# Nanobody substitutions against a MaoC-like dehydratase domain

The target is the N-terminal of MaoC-like dehydratase domain-containing protein from unclassified Elusimicrobiota.

Target sequence: MTVLTPAQVLAMIPQQRPMRFIEDILEIDEEHIIGTYVWKPEDCAGYSAAGLVVPPFKLIEMSAQVGSVAWCIYQMSLRIPVEEVSQLIGFFTQLEQGVFVHPVRAGETVACQGTFDGEGYFRTNKILSRVEMQVMGGPHDGLAVFSGLISGVWVPKTRSRPRAR

Starting nanobody, numbered sequentially like the target: QVQLQESGGGLVQPGGSLRLSCTASESKGRIFITGWYRQISGKERELVARINGGSGYTDYSDSVKGRFTITRDNTKNTVYLQMNSLKRGDTAVYYCNAGFARDRELYSIWGQGTQVTVSS

Predicted structure:
Amino acid sequence: MTVLTPAQVLAMIPQQRPMRFIEDILEIDEEHIIGTYVWKPEDCAGYSAAGLVVPPFKLIEMSAQVGSVAWCIYQMSLRIPVEEVSQLIGFFTQLEQGVFVHPVRAGETVACQGTFDGEGYFRTNKILSRVEMQVMGGPHDGLAVFSGLISGVWVPKTRSRPRAR
Amino acid sequence: QVQLQESGGGLVQPGGSLRLSCTASESKGRIFITGWYRQISGKERELVARINGGSGYTDYSDSVKGRFTITRDNTKNTVYLQMNSLKRGDTAVYYCNAGFARDRELYSIWGQGTQVTVSS
């Protein structure tokens, strides 16, 4: 089994623009992940009159992409061949204990940390992670944004990929 | 400890150019966010430009768009702010800020500042 690098994990994440909300993985191992995303004006379009506030549901999606999708790819790669991981797709399944604290505005960078603290676990095809998000850098560094317990499930892709024939 | 070293400030005439640089002295954690902020005398510190070290995404305040450019040299762990078409209103102390992660902790550090003075 090959231990994936941050760049390799990022390359395997299926979400794409305009719904890709993870740009970097700062740290990743069996016990935690830290992913980041810079929020952009186009991410805020249509949500507020000024177009400057990030919709809360996109913050939830970022937490799932970091704490469920990216981290689960890493966890599975430690247990099965990367080729087999690439034939699976992850789904966000539950959010529990979600709390929004400070809003996020366009231009701000948010860091999301996922851990197994408390109720978290990984097994077979399911991950449950504690996620905590905060502003990273600048004068608002450290402001809490969102926290919760995020779960995802990994299943075989139900639609065929192009097959070599 | 990681520290930021700023350089490139100075005195310049209106319409002139300067290039600021911000170098991390050492990095055990990966530095991912670098931004330039300025403090005009009597005002609060404001964003000038920032760059994401991974994605390369850049963001500029409206007052500097088209005149200032932020770039990153990953081989030197340095971020540059090219300042063209300088105006008297650009006179300020310019500060570098960087964000990084180390051992599950998130850190943010500020440079000491470098003076830019635009006057005839």

All structures and outcomes here are model predictions, and none is an experimental measurement.

## CDR2 and CDR3

Step 1 makes R50L and Y57W in the binder's CDR2, and the pair seems to hurt predicted binding relative to the starting design, the first reference. Arg50 hydrogen-bonds to the backbone of target Gly107, whereas leucine can only rest against it. Trp57 covers target Val38 and Lys40 as tyrosine does. The lost hydrogen bond is a plausible cause, though this step cannot separate the substitutions. Neither is kept.

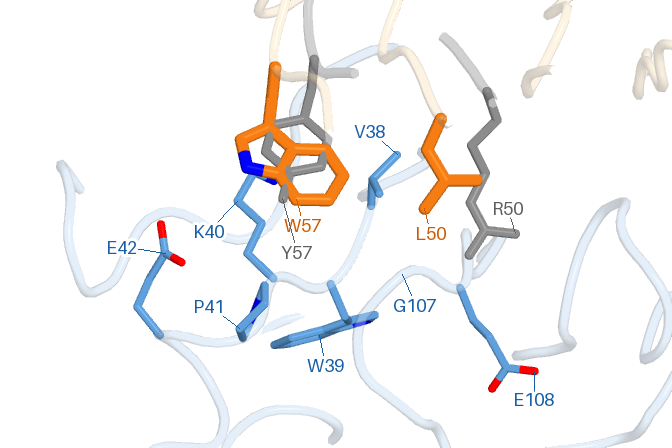
R50L and Y57W near target Val38, Lys40 and Gly107, with old side chains gray, new ones orange and target residues blue. Dashes in these pictures mark polar contacts in a single prediction; the text follows the consensus of the predictions, so the two can differ.

Step 2 is N52D, also in CDR2, and it strengthens the modelled interaction with the target. Aspartate keeps the asparagine's contact with target Val38 but brings a negative charge close to target Glu23. Binder Ile33 gains contact with target Met136, while binder Gly54 loses a backbone hydrogen bond to target Asp24. These mixed changes do not readily explain the gain. The variant becomes the reference.

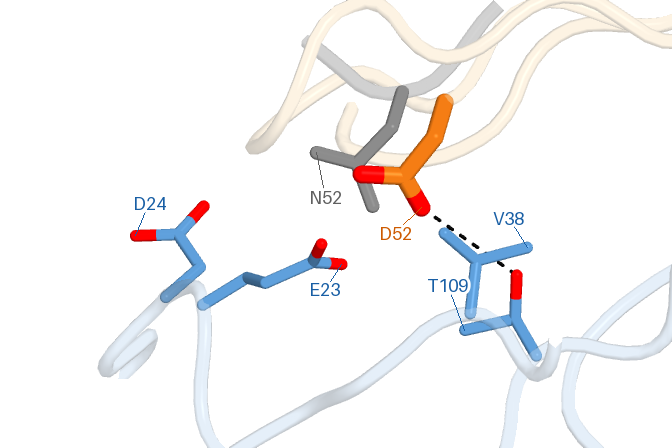
N52D among target Glu23, Asp24, Val38 and Thr109.

In step 3, the CDR3 variant with G99A and D103S performs better than the reference in the prediction. Binder Gly99 has no stable contact, but alanine's methyl group reaches target Met136, which binder Leu106 now leaves. Ser103 keeps the aspartate's backbone hydrogen bond to target Glu27 while removing a negative charge beside it. Either added packing or reduced repulsion could be responsible, and both substitutions are carried forward.

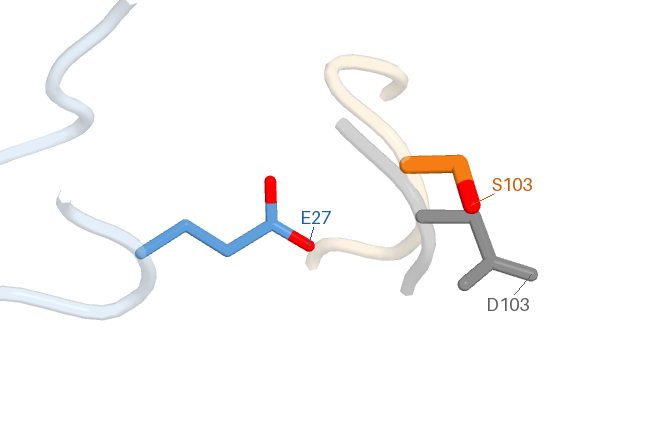
D103S beside target Glu27.

Following Y57V in step 4, the binder is expected to bind much less tightly. The CDR2 tyrosine lies against target Val38 and Lys40, while valine holds no lasting contact with the target. A short, branched side chain probably cannot span the distance that the ring covers. Tyr57 stays.

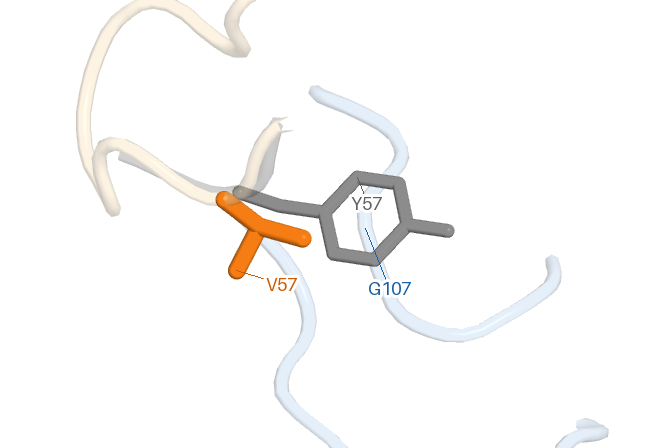
Y57V near target Gly107, with the old binder laid onto the new pose.

Step 5 combines G53I, A99G and A101G, and is predicted to be far looser than the reference. In CDR2, Gly53 only grazes target Asp24. In CDR3, Ala99 contacts target Met136, and Ala101 contacts target Leu26 and Glu27. The variant cannot be placed reliably on the target, so its contacts are unknown. The new glycines may cost packing and loosen the loop, but the isoleucine could also contribute. All three are dropped.

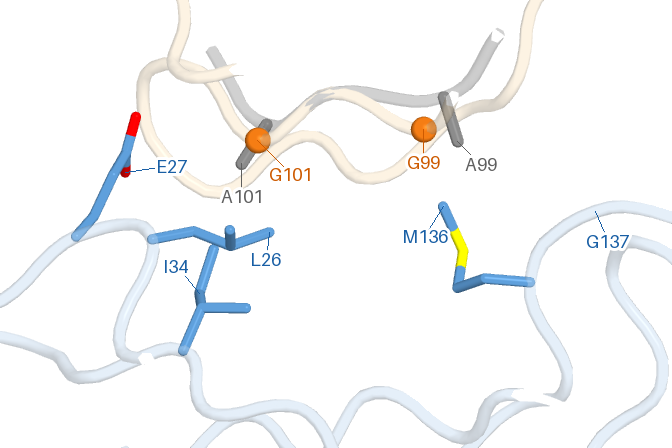
A99G and A101G with target Leu26, Glu27, Ile34, Met136 and Gly137.

## Loop positions on and off the target surface

Step 6 brings G29A in CDR1, G53Y in CDR2 and E105Q in CDR3, and in a word the prediction is better. None of the new side chains holds a steady target contact. Instead, binder Arg30 gains packing and a backbone hydrogen bond at target Leu26, and binder Phe32 reaches target Thr36. Some contacts fade, including binder Ala101 with target Glu27. Altered loop shape or one less negative charge might help, but no substitution can be credited alone. All three enter the reference.

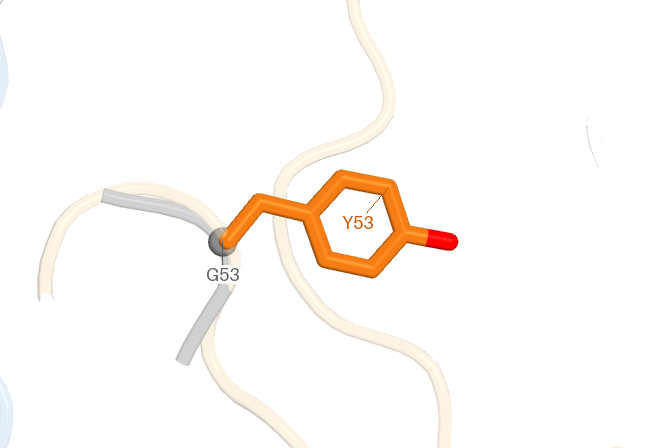
G53Y, with no target residue close enough to be drawn.

Step 7, A99V in CDR3, seems to hurt modelled binding badly. Valine still touches target Met136, but binder Phe32 loses both that residue and target Thr36, and binder Ser103 loses its backbone hydrogen bond to target Glu27. The extra branching probably displaces neighbours in a space that accommodates a methyl group. Ala99 is retained.

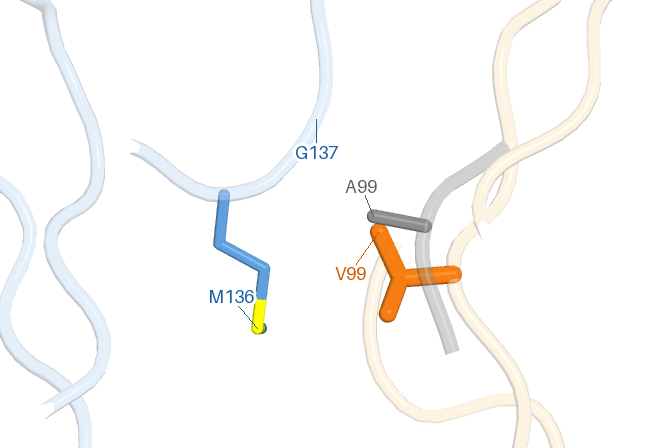
A99V next to target Met136 and Gly137.

Step 8 pairs D52N with L106E, which greatly weakens the computed interaction. In the reference, binder Leu106 in CDR3 sits among target Ile34, Ala111, Gln113, Gln134 and Met136. Glutamate abandons this largely nonpolar patch and only brushes target Asp141, plausibly because burying a charge is costly. Asn52 forms a hydrogen bond to target Glu23 but lacks the one Asp52 by now makes to target Thr109. Since this reverses the gain of step 2, both substitutions may contribute. Neither is kept.

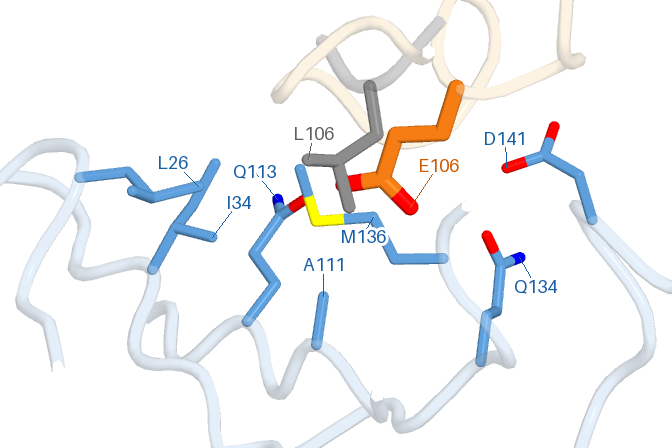
L106E with target Ile34, Ala111, Gln113, Gln134, Met136 and Asp141.

## Around CDR2 and the middle of CDR3

In step 9, the S55R variant performs worse than the reference in the prediction. Both side chains at this CDR2 position touch target Glu23, but arginine forms no salt bridge despite the opposite charge. Binder Ser103 also loses its backbone hydrogen bond to target Glu27. The longer side chain may shift the pose without earning anything in return, and Ser55 stays.

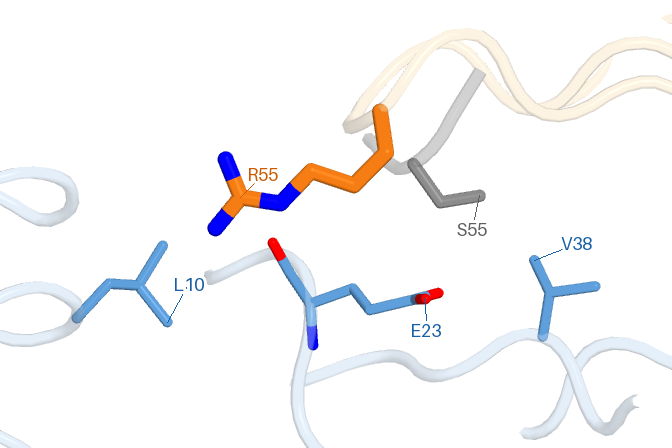
S55R near target Leu10, Glu23 and Val38.

Following Y57W alone in step 10, the binder is expected to bind about as tightly as the reference. Tryptophan preserves the contacts with target Val38 and Lys40 and extends to target Gly107. Either aromatic ring appears sufficient here. This points to R50L as the liability in step 1, although the background has since changed. The reference keeps Tyr57.

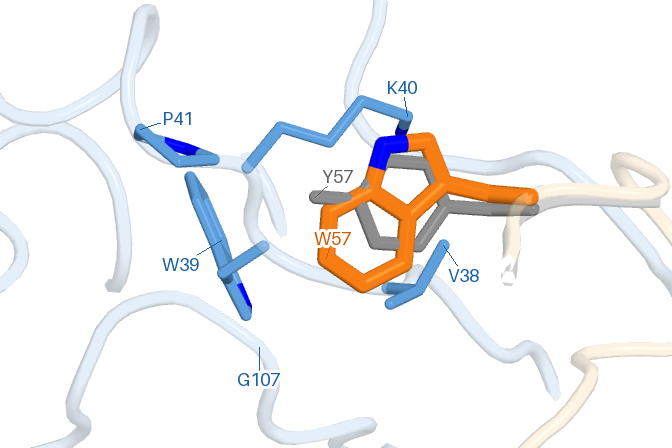
Y57W beside target Val38, Trp39, Lys40, Pro41 and Gly107.

Step 11 makes Y57I and R104T, and is predicted to be much looser than the reference. Isoleucine loses target Val38 and Lys40 and scarcely reaches target Glu23, echoing the valine of step 4. In CDR3, Arg104 makes a salt bridge with target Asp29, a hydrogen bond to target His32 and a backbone hydrogen bond to target Glu27. Threonine retains only packing against His32. Both losses could matter, and the pair is dropped.

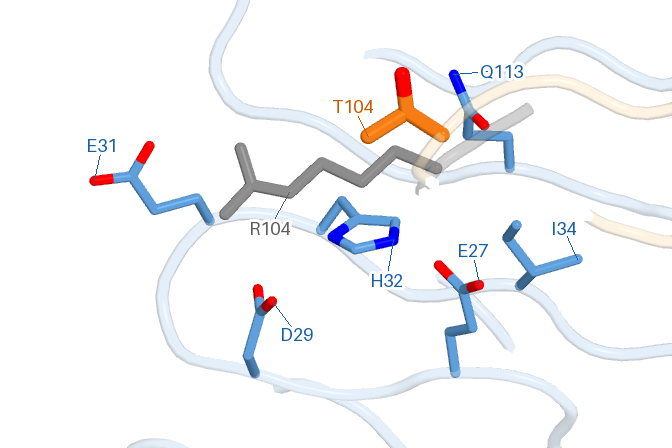
R104T with target Glu27, Asp29, Glu31 and His32.

Step 12 is D59G, and its predicted effect is, in a word, neutral. The CDR2 aspartate makes only glancing contact with target Gly107, and glycine makes no steady contact. Binder Arg50 picks up a hydrogen bond to target Thr109 without evident benefit. Position 59 appears peripheral, and the reference is unchanged.

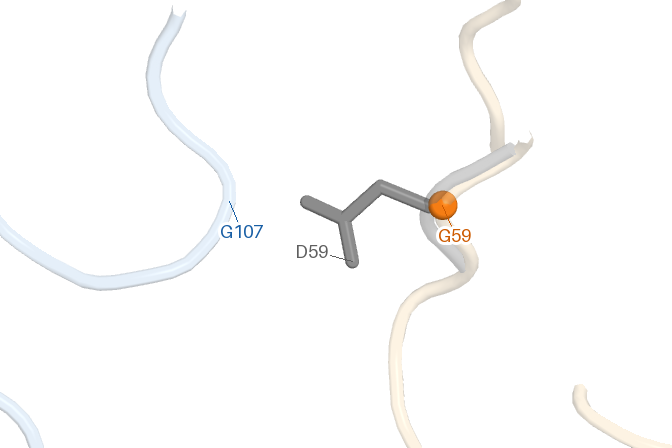
D59G near target Gly107.

Step 13, R50Y in CDR2, seems to hurt computed binding severely. Tyrosine lies against target Val38 and Gly107 but gives up the arginine's hydrogen bond to the Gly107 backbone. Leucine loses the same bond in step 1, suggesting that packing cannot replace this long, positively charged donor. Arg50 remains.

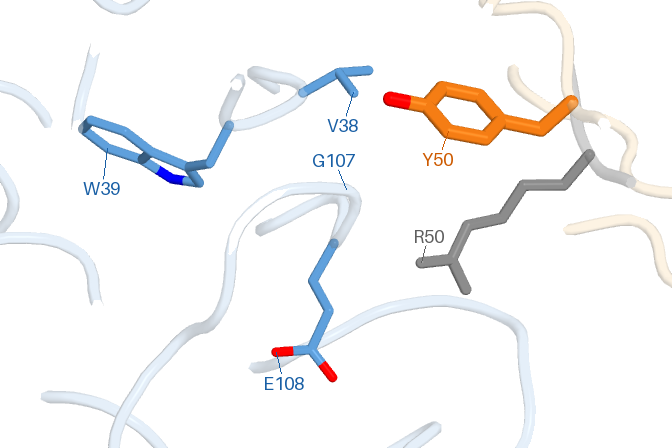
R50Y among target Val38, Trp39, Gly107 and Glu108.

## The target's acidic residues and Met136

Step 14 is F32E in CDR1, which leaves the strength of the modelled interaction about the same. Phenylalanine contacts target Leu26, Thr36 and Met136. Glutamate still touches Leu26 and Met136 and hydrogen-bonds to Thr36, but it sits near the like charge of target Asp24, and binder Arg30 loses its hold on Leu26. The gains and losses may cancel, so a ring does not appear essential. Phe32 stays.

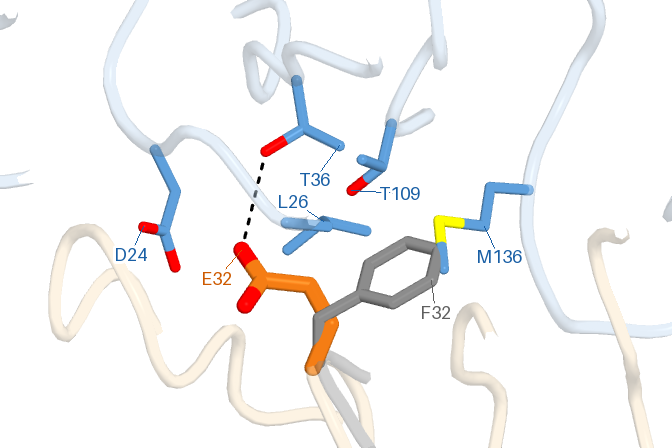
F32E with target Asp24, Leu26, Thr36 and Met136.

In step 15, the G54E variant performs on par with the reference in the prediction. The CDR2 glycine just skirts target Glu23 and Asp24. Glutamate rests against Asp24 despite their shared charge, while binder Ser55 loses contact with Glu23. Added packing may offset the repulsion, or water may screen it. The substitution is not carried forward.

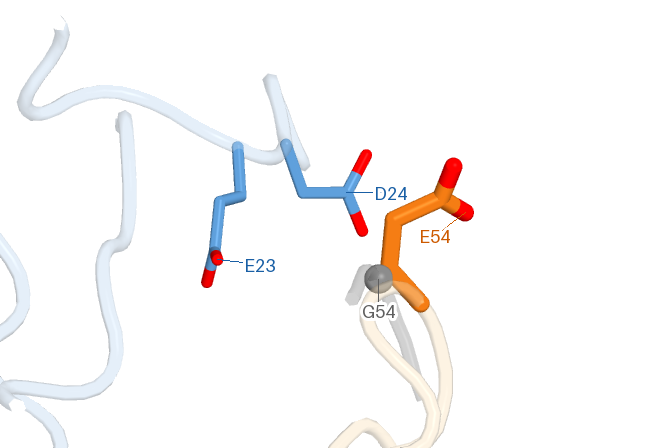
G54E beside target Glu23 and Asp24.

Following R104G and S108D in step 16, both in CDR3, the binder is expected to bind far less tightly. Glycine makes backbone hydrogen bonds to target Glu27 and Gln113 but loses the arginine's side-chain interactions with target Asp29 and His32. Asp108 touches target Asp141 as serine does, now with a like charge. Binder Phe32 and Ile33 also lose contacts. Both substitutions make the binder more negative beside acidic residues, so either could be responsible. Neither is kept.

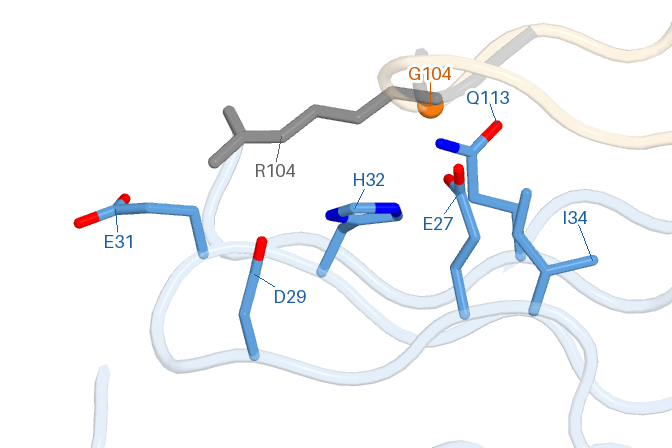
R104G with target Glu27, Asp29, His32 and Gln113.

Step 17 combines I33L in CDR1 with A99P in CDR3, and is predicted to be far looser than the reference. Leu33 keeps target Thr109 but trades target Met136 for Val38. Pro99 contacts target Met136 and Gly137, while binder Phe32 loses target Thr36 and Met136, just as with A99V. Crowding at position 99 is therefore a reasonable suspect, though the leucine's share is unknown. Both are dropped.

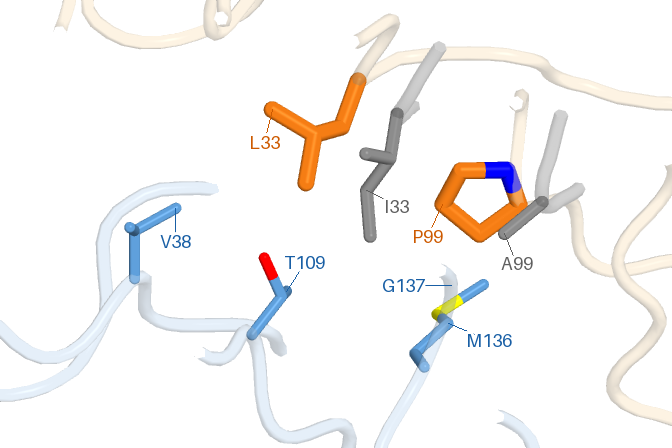
I33L and A99P with target Val38, Thr109, Met136 and Gly137.

## The interface as a whole

The best design is the reference from step 6, carrying G29A, N52D, G53Y, G99A, D103S and E105Q. It is predicted to bind far better than the start, and its interface is modelled with confidence.

Final sequence: QVQLQESGGGLVQPGGSLRLSCTASESKARIFITGWYRQISGKERELVARIDYGSGYTDYSDSVKGRFTITRDNTKNTVYLQMNSLKRGDTAVYYCNAAFARSRQLYSIWGQGTQVTVSS

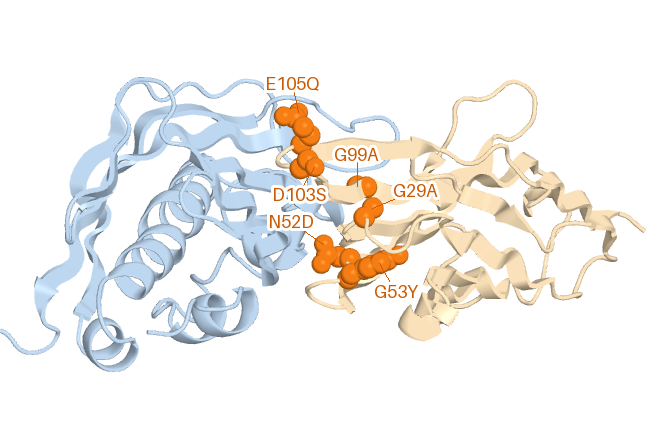
The whole final complex, with the target pale blue, the binder pale orange and side chains that differ from the start as orange spheres.

The predictions favor nonpolar packing around target Met136, supplied by binder Phe32, Ile33, Ala99 and Leu106. Alanine appears to suit position 99, and leucine suits the patch around target Ile34 and Ala111, although Leu106 is never changed alone. Binder position 57 calls for an aromatic ring over target Val38 and Lys40.

Among polar contacts, the predictions favor binder Arg50 at the target Gly107 backbone and Asp52 near target Thr109. They also appear to favor Arg104 at target Asp29 and His32, though that evidence comes from paired substitutions. Several other binder contacts persist without a direct test: Arg30 with target Asp24, Asn97 with target Gly138, and framework Tyr37 and Trp110 with target Gly138 and Pro139.

The models argue against valine or isoleucine at binder position 57, replacing Arg50 with leucine or tyrosine, enlarging Ala99, and probably placing a charge at 106. Charge matching alone is a poor guide on this target: glutamate is tolerated at binder positions 32 and 54 beside target Asp24, while arginine at 55 beside target Glu23 is predicted to weaken binding.